This site on a bacterial BrnT family toxin poses a mixed chemical problem. Methionine, valine and leucine side chains lie beside exposed loop backbone and charges of both signs, so a binder has to cover nonpolar surface while accommodating polar groups that would otherwise face water. The binder here is a nanobody (VHH).

Target sequence: MADVIWTWDPHKADINRSKHGLSFETAVLIFRDPCLISDLDPHENEVRWRSLGMVMGVMLLVVHTEPVETLGSSAPVGRIISARKATRVERRAYHNE

Starting nanobody: QVQLQESGGGLVQAGGSLRLSCAASGFDVSDAPMGWYRQAPGKEREFVAAIFDGGFTYYADSVKGRFTISRDNAKNTVYLQMNSLKPEDTAVYYCAAIDLASAVPDEYWGQGTQVTVSS

Folding the sequences together gives this model.
Amino acid sequence: MADVIWTWDPHKADINRSKHGLSFETAVLIFRDPCLISDLDPHENEVRWRSLGMVMGVMLLVVHTEPVETLGSSAPVGRIISARKATRVERRAYHNE
Amino acid sequence: QVQLQESGGGLVQAGGSLRLSCAASGFDVSDAPMGWYRQAPGKEREFVAAIFDGGFTYYADSVKGRFTISRDNAKNTVYLQMNSLKPEDTAVYYCAAIDLASAVPDEYWGQGTQVTVSS
Repeated sequence: MADVIWTWDPHKADINRSKHGLSFETAVLIFRDPCLISDLDPHENEVRWRSLGMVMGVMLLVVHTEPVETLGSSAPVGRIISARKATRVERRAYHNE
Repeated sequence: QVQLQESGGGLVQAGGSLRLSCAASGFDVSDAPMGWYRQAPGKEREFVAAIFDGGFTYYADSVKGRFTISRDNAKNTVYLQMNSLKPEDTAVYYCAAIDLASAVPDEYWGQGTQVTVSS
């Protein structure tokens, strides 16, 4: 996904940093991974994705909204919801794809 | 200007220990994902360990349990404590960082420090 503007709730970012030890600023770097893979993350009220990608040799799983064209923005806008290290099962799925 | 300078490499016998240091300037080590990579002769550079800006650490399977990455924010330095060294750990070790403060985050690398583990 090229040229997406990522946003987030600062309070959720603080909770995620305390819980998982990484910032959303770092998490969005997965979108530079040319081997990024994504699956729908079921959610009642909006389209969300679970994306797996590499940052500094570490596989991260990032939950985010689908980027959408937004009036007044130079690129589609998406929202980061959570970010964590991928599990061993998730890492194997990435490498087998 | 972002700069990374590694030190602490050398020759050590198998089973020994070394601590590598990566002194950073131009950014705070607490604000960036940082890591260690290594390259043995004739091989591609491989991931060793990372420490993220929130304190989370991660290790390659080949070094897990033997190596520890840490940082000292007061000295603006990241360390790699290497214990139970094996001949296959012989490589040039590189420190790397991503500067999140720039408009386009970019990777920065040190010049490397040689670690040689004799049998």

Residues are numbered sequentially along each chain, with no antibody numbering scheme. All structures and binding outcomes here are computational estimates, and none has been measured.

In the starting model, the nanobody's Pro33, Tyr37, Phe47 and Ile98 surround target Met56. CDR2 runs along the target's Gly21 to Ser23 loop and reaches its Val58 and Lys85, while CDR3 covers target Leu29. Each candidate is built on the current lead, initially this starting design, and compared with it.

## Candidate 1: position 96

With serine in place of Ala96 in CDR3, the prediction is essentially unchanged. Either side chain only grazes target Met56, and the added hydroxyl finds no partner on the target. Binder Tyr37 loses its hydrogen bond to the backbone of target Gly57, at no evident cost. Alanine stays.

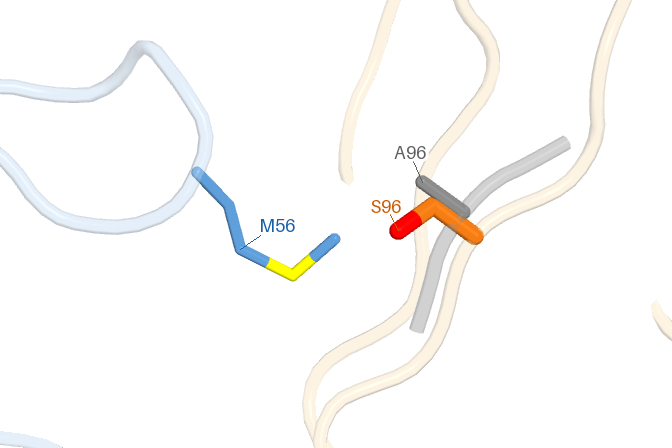
Serine (orange) in place of Ala96 (gray), with target Met56 in blue. Here and below, any dashes link polar atoms that lie close in one sampled model; some don't hold up in repeat predictions, and the text doesn't count them.

## Candidate 2: position 56

Tyrosine in place of Phe56 in CDR2 scores below the current lead. The ring keeps its contacts with target Gly21 and Lys85 but trades target Val58 for His20, and binder Tyr37 loses its bond to target Gly57. The extra hydroxyl may draw the ring away from a nonpolar seat, so phenylalanine's simpler shape seems the better fit and is retained.

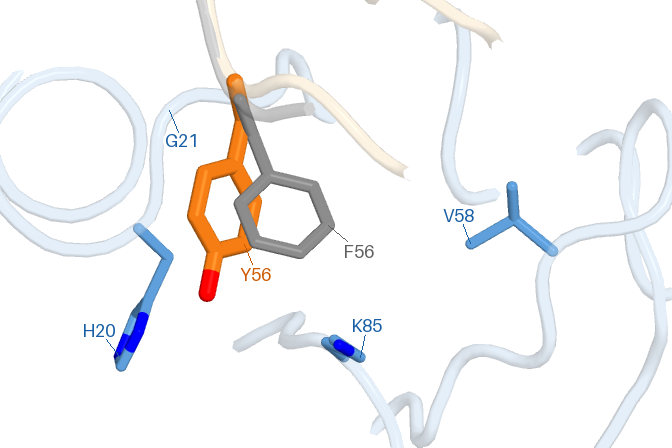
Tyrosine in place of Phe56, with target His20, Gly21, Val58 and Lys85.

## Candidate 3: positions 28 and 33

Threonine in place of Asp28 and valine in place of Pro33, both in CDR1, come out ahead in the prediction and are carried forward. Position 28 has no stable target contact before or after. Valine meets target Thr26 and Met56 just as proline does, while binder Ala96 settles against Met56 and binder Leu100 leaves target Glu25. A branched nonpolar side chain may fit this spot better, but neither substitution is tested alone, so neither gets the credit.

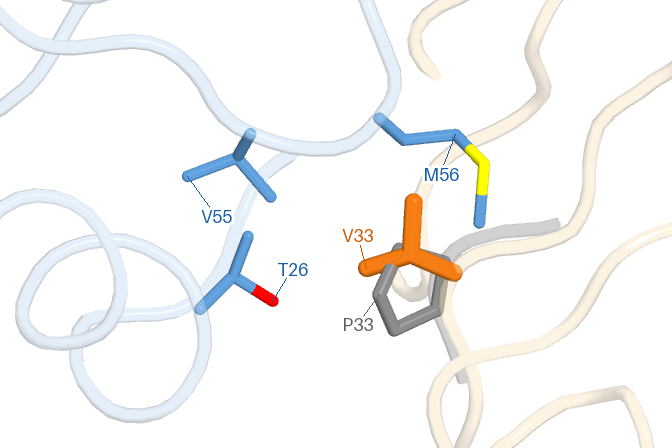
Valine in place of Pro33, with target Thr26, Val55 and Met56.

## Candidate 4: position 101

The predicted effect of leucine in place of Ala101 in CDR3 is neutral. Neither residue makes lasting contact with the target, so the added nonpolar surface apparently has nothing to cover. A salt bridge appears between binder Asp53 and target Arg17 without shifting the outcome, and the current lead stands.

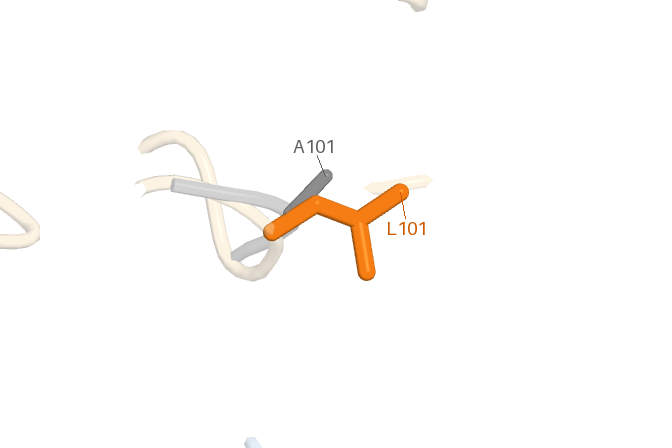
Leucine in place of Ala101, with no target residue near enough to draw.

## Candidate 5: position 35

Leucine in place of Gly35 in CDR1 falls far behind in the prediction and is dropped. Glycine only brushes target Met56, whereas leucine presses against it. Binder Glu107 and Trp109 also reach that methionine, but binder Val33 and Phe47 lose it, and binder Phe52 loses target Val55. The likely reading is that glycine leaves room for Met56, and filling that room disturbs the surrounding fit.

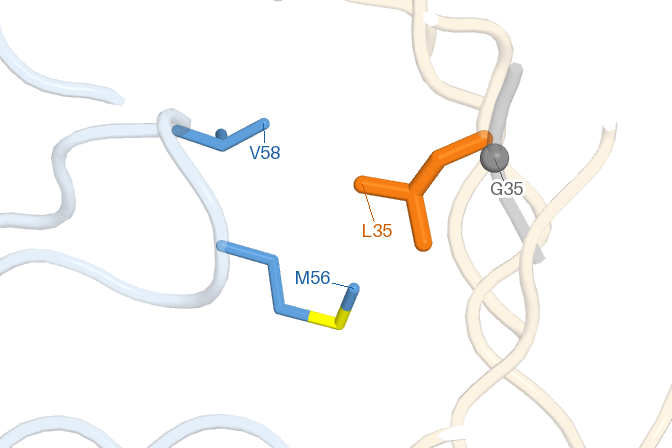
Leucine in place of Gly35, with target Met56 and Val58.

## Candidate 6: position 58

For aspartate in place of Tyr58 in CDR2, the predicted effect is positive, making this the current lead. Aspartate keeps tyrosine's contacts with target Val58 and Lys85 and adds a salt bridge to the lysine. That charge pairing plausibly outweighs the accompanying changes: binder Phe56 leaves target Val58, and binder Lys64 now sits near the similarly charged target Lys85.

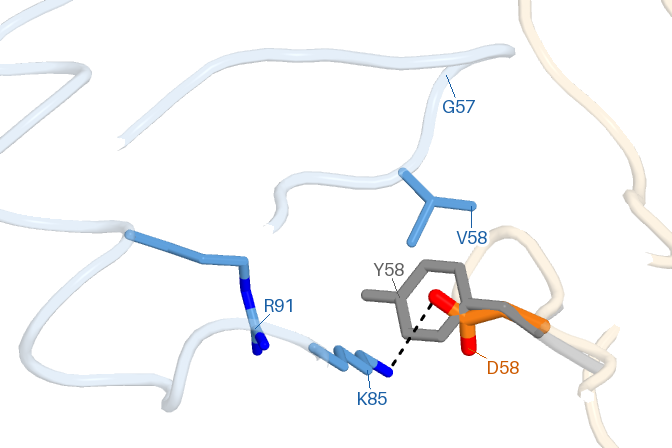
Aspartate in place of Tyr58, with target Gly57, Val58, Lys85 and Arg91.

## Candidate 7: positions 58 and 100

Isoleucine in place of Asp58 in CDR2, together with glutamine in place of Leu100 in CDR3, scores far below the current lead. Isoleucine touches target Val58 but loses Lys85 and the salt bridge. Glutamine lies against target Glu25 instead of covering Leu29. Losing either a charge pair or a nonpolar contact could hurt, and their shares cannot be separated here. Neither substitution is kept.

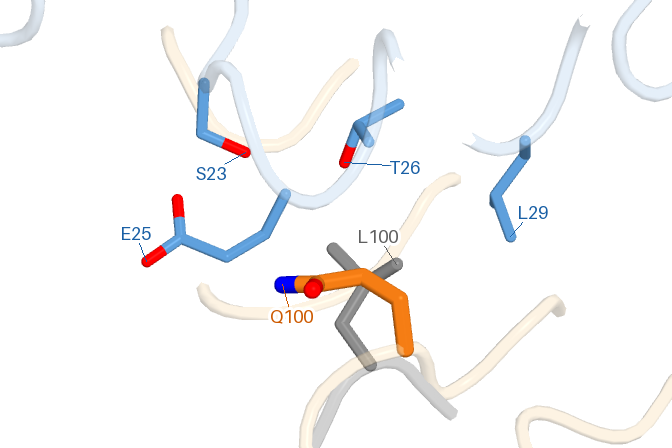
Glutamine in place of Leu100, with target Ser23, Glu25, Thr26 and Leu29.

## Candidate 8: position 33

Histidine in place of Val33 has a strongly negative predicted effect. This CDR1 position still contacts target Met56 but exchanges Thr26 for Val55. Binder Phe52 loses that same Val55, binder Ala96 loses Met56, and the backbone bond between binder Gly55 and target Gly21 disappears. The larger, more polar ring probably crowds its neighbours. Valine remains.

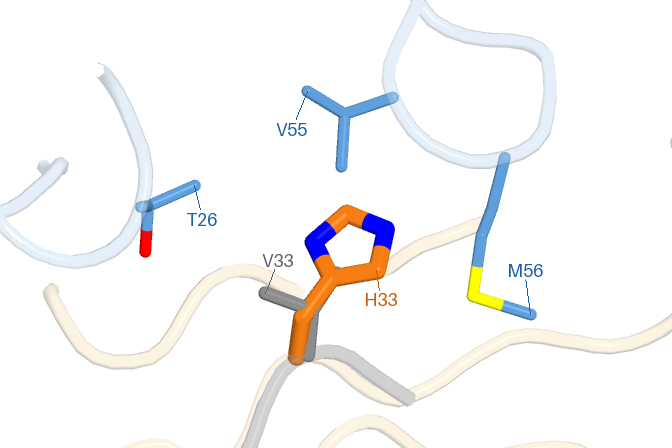
Histidine in place of Val33, with target Thr26, Val55 and Met56.

## Candidate 9: position 97

With proline in place of Ala97 at the base of CDR3, the design comes out far behind in the prediction and is set aside. Both residues make only glancing contact with target Met56. Around them, binder Val33 and Ala96 lose Met56, and binder Ile98 shifts from target Leu29 to Val55. Proline restricts the backbone and lacks an amide hydrogen, so the damage is probably indirect, through the shape of the loop.

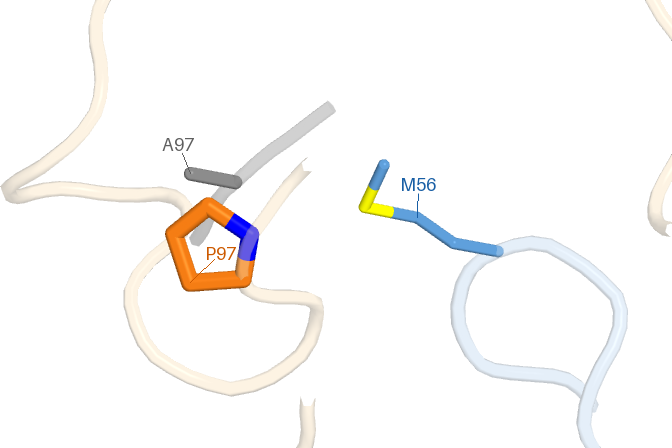
Proline in place of Ala97, with target Met56.

## Candidate 10: position 58

Methionine in place of Asp58 scores far below the current lead. It still lies against target Val58 and Lys85 but cannot form the salt bridge, and binder Ala96 loses target Met56. Because the local neighbours are preserved, this single substitution supports the inference that negative charge is what makes aspartate valuable. Aspartate is retained.

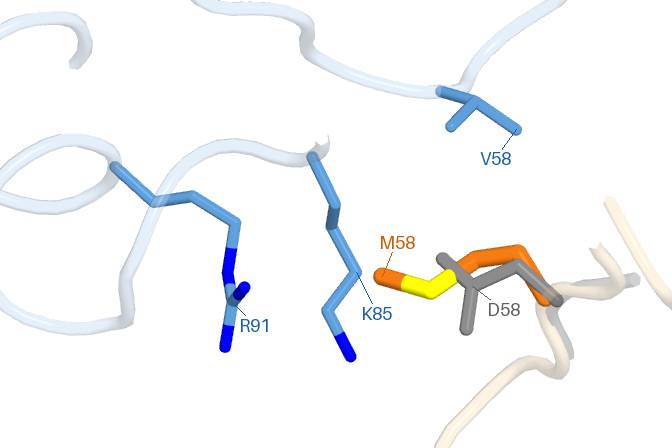
Methionine in place of Asp58, with target Val58, Lys85 and Arg91.

## Candidate 11: position 35

The predicted effect of tyrosine in place of Gly35 is strongly negative, so glycine stays. Tyrosine contacts target Met56 more fully and hydrogen bonds to the backbone of target Val55. However, binder Val33 and Ala96 lose Met56, and binder Phe52 loses Val55. As with leucine, a side chain here seems to gain its contacts by displacing more useful ones.

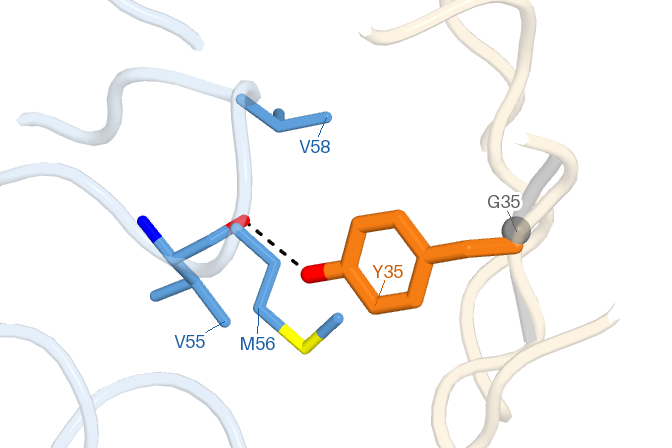
Tyrosine in place of Gly35, with target Val55, Met56 and Val58.

## Candidate 12: position 53

Lysine in place of Asp53 in CDR2 comes out behind in the prediction and is not kept. In the current lead, aspartate forms a salt bridge with target Arg17 and hydrogen bonds with Arg17, Ser23 and Thr26. Lysine merely skims target Ser23, Glu25 and Thr26, and binder residues 54 to 56 lose their backbone bonds to target Gly21. The short carboxylate likely helps seat the whole turn in a way a long, positive side chain cannot.

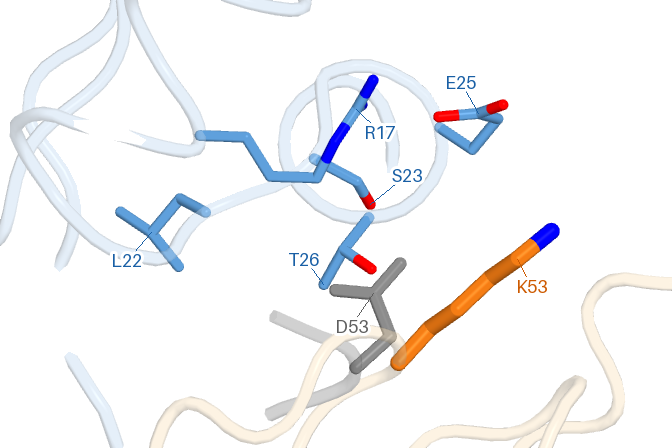
Lysine in place of Asp53, with target Arg17, Ser23, Glu25 and Thr26.

## Candidate 13: position 56

With tryptophan in place of Phe56, the design scores far below the current lead. The larger ring adds target Val58 and Leu60 to its contacts, but binder positions 55 and 56 lose their backbone bonds to target Gly21. Binder Asp53 also loses its bond to the backbone of target Ser23. Taken with the tyrosine result, this suggests little tolerance for anything bigger than phenylalanine, which stays.

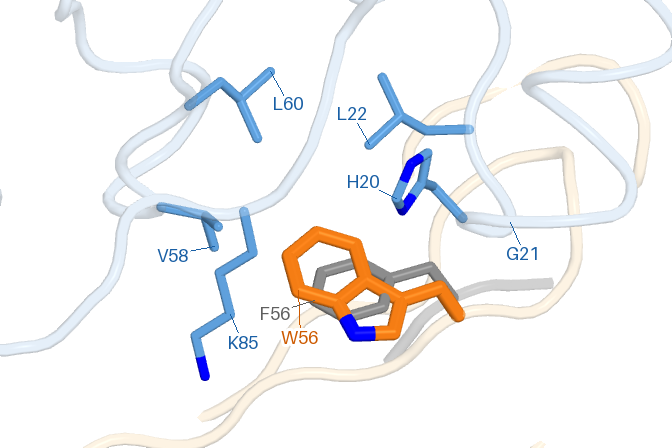
Tryptophan in place of Phe56, with target Gly21, Val58, Leu60 and Lys85.

## Candidate 14: positions 35 and 58

Isoleucine in place of Gly35, combined with tyrosine in place of Asp58, has a large negative predicted effect, and both are discarded. The modelled complex is too uncertain for its contacts to explain anything. Earlier candidates suggest crowding near target Met56 and loss of the charge pair with target Lys85, but neither cause can be confirmed here.

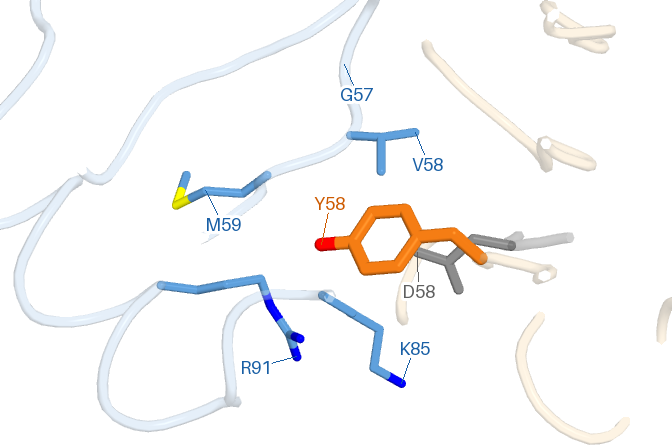
Tyrosine in place of Asp58, with target Gly57, Val58, Met59, Lys85 and Arg91.

## Candidate 15: position 100

Tyrosine in place of Leu100 comes out about level in the prediction, and leucine is retained. The ring keeps target Leu29 and extends over Glu25 and Thr26, while binder Phe52 and Asp53 lose their contacts with that threonine. The gains and losses may simply cancel. This CDR3 position apparently accepts a larger side chain that still covers Leu29.

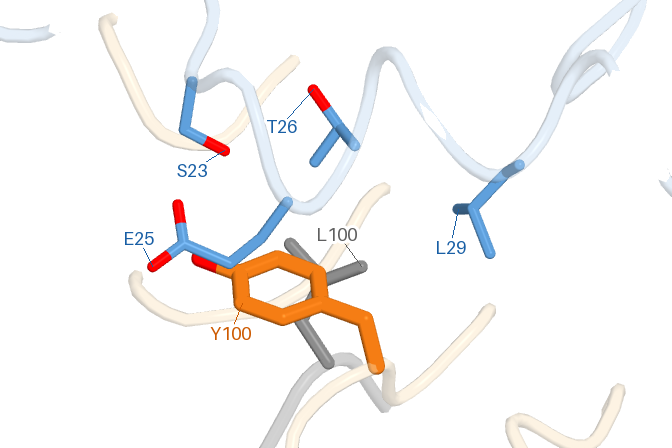
Tyrosine in place of Leu100, with target Ser23, Glu25, Thr26 and Leu29.

## Candidate 16: positions 33 and 50

Alanine in place of Val33 in CDR1 and leucine in place of Ala50 in CDR2 together score below the current lead. Leucine turns marginal contacts with target Met56 and Val58 into firm ones, but the shortened position 33 loses target Thr26 and scarcely reaches Met56. Binder Phe52 also loses target Val58. Moving bulk between these positions seems to spoil the fit, though either substitution could be responsible. Neither is carried forward.

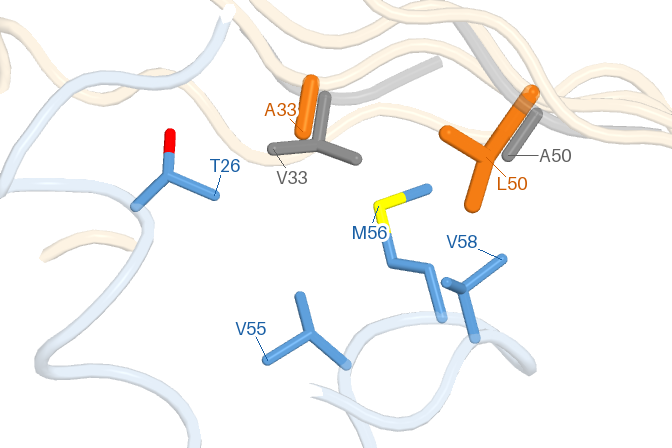
Leucine in place of Ala50 and alanine in place of Val33, with target Thr26, Val55, Met56 and Val58.

## Candidate 17: position 54

Threonine in place of Gly54 in CDR2 scores above the current lead and is kept. Glycine offers only a backbone bond to target Gly21. Threonine also hydrogen bonds to that backbone, and it nestles against target Arg17, Gly21, Leu22 and Ser23. Binder Val33 gains target Val55, and binder Phe56 gains Leu22.

The closer fit presumably outweighs some polar losses. Binder Gly55 gives up its bond to target Gly21, while binder Asp53 loses bonds to target Thr26 and the Ser23 backbone and ends up near the negative target Glu25.

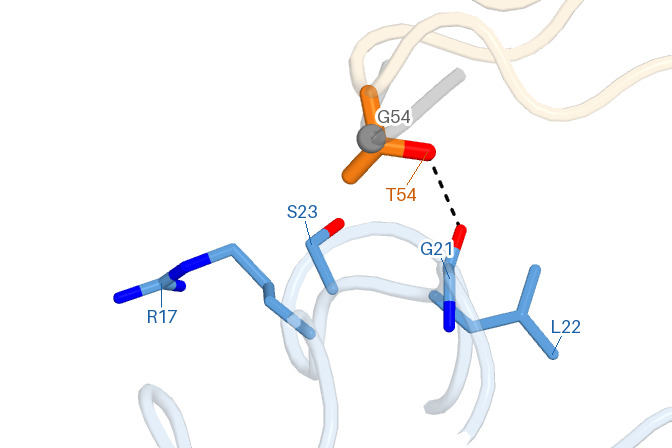
Threonine in place of Gly54, with target Arg17, Gly21, Leu22 and Ser23.

## The resulting design and the target's preferences

Candidate 17 is the best overall and comes out far ahead of the start in the prediction, with a confidently modelled interface. Its new residues are Thr28, Val33, Thr54 and Asp58.

Final nanobody: QVQLQESGGGLVQAGGSLRLSCAASGFTVSDAVMGWYRQAPGKEREFVAAIFDTGFTDYADSVKGRFTISRDNAKNTVYLQMNSLKPEDTAVYYCAAIDLASAVPDEYWGQGTQVTVSS

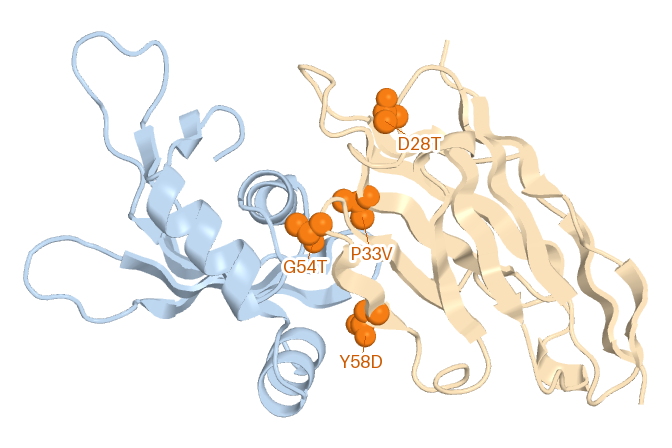
The final complex, with the target pale blue, the binder pale orange and the side chains that differ from the start as orange spheres.

The predictions favor a largely nonpolar pocket around target Met56, lined by binder Val33, Tyr37, Phe47, Ala50, Ala96 and Ile98, with Gly35 leaving space. Beside it, the ring of binder Phe52 spans target Leu22, Thr26, Val55 and Val58. Binder Ile98, Pro105 and a leucine or tyrosine at position 100 cover target Leu29.

Around that core, they favor short polar side chains in CDR2: Asp53 bonding to target Ser23, Thr54 fitting against the target's Gly21 loop, and Asp58 pairing with target Lys85. Phenylalanine is the preferred ring at binder position 56.

They disfavor bulk at binder position 35, histidine at 33, lysine at 53, larger rings at 56, loss of the negative charge at 58 and proline at 97. On this target, added bulk tends to be predicted to hurt where it displaces neighbours that already fit.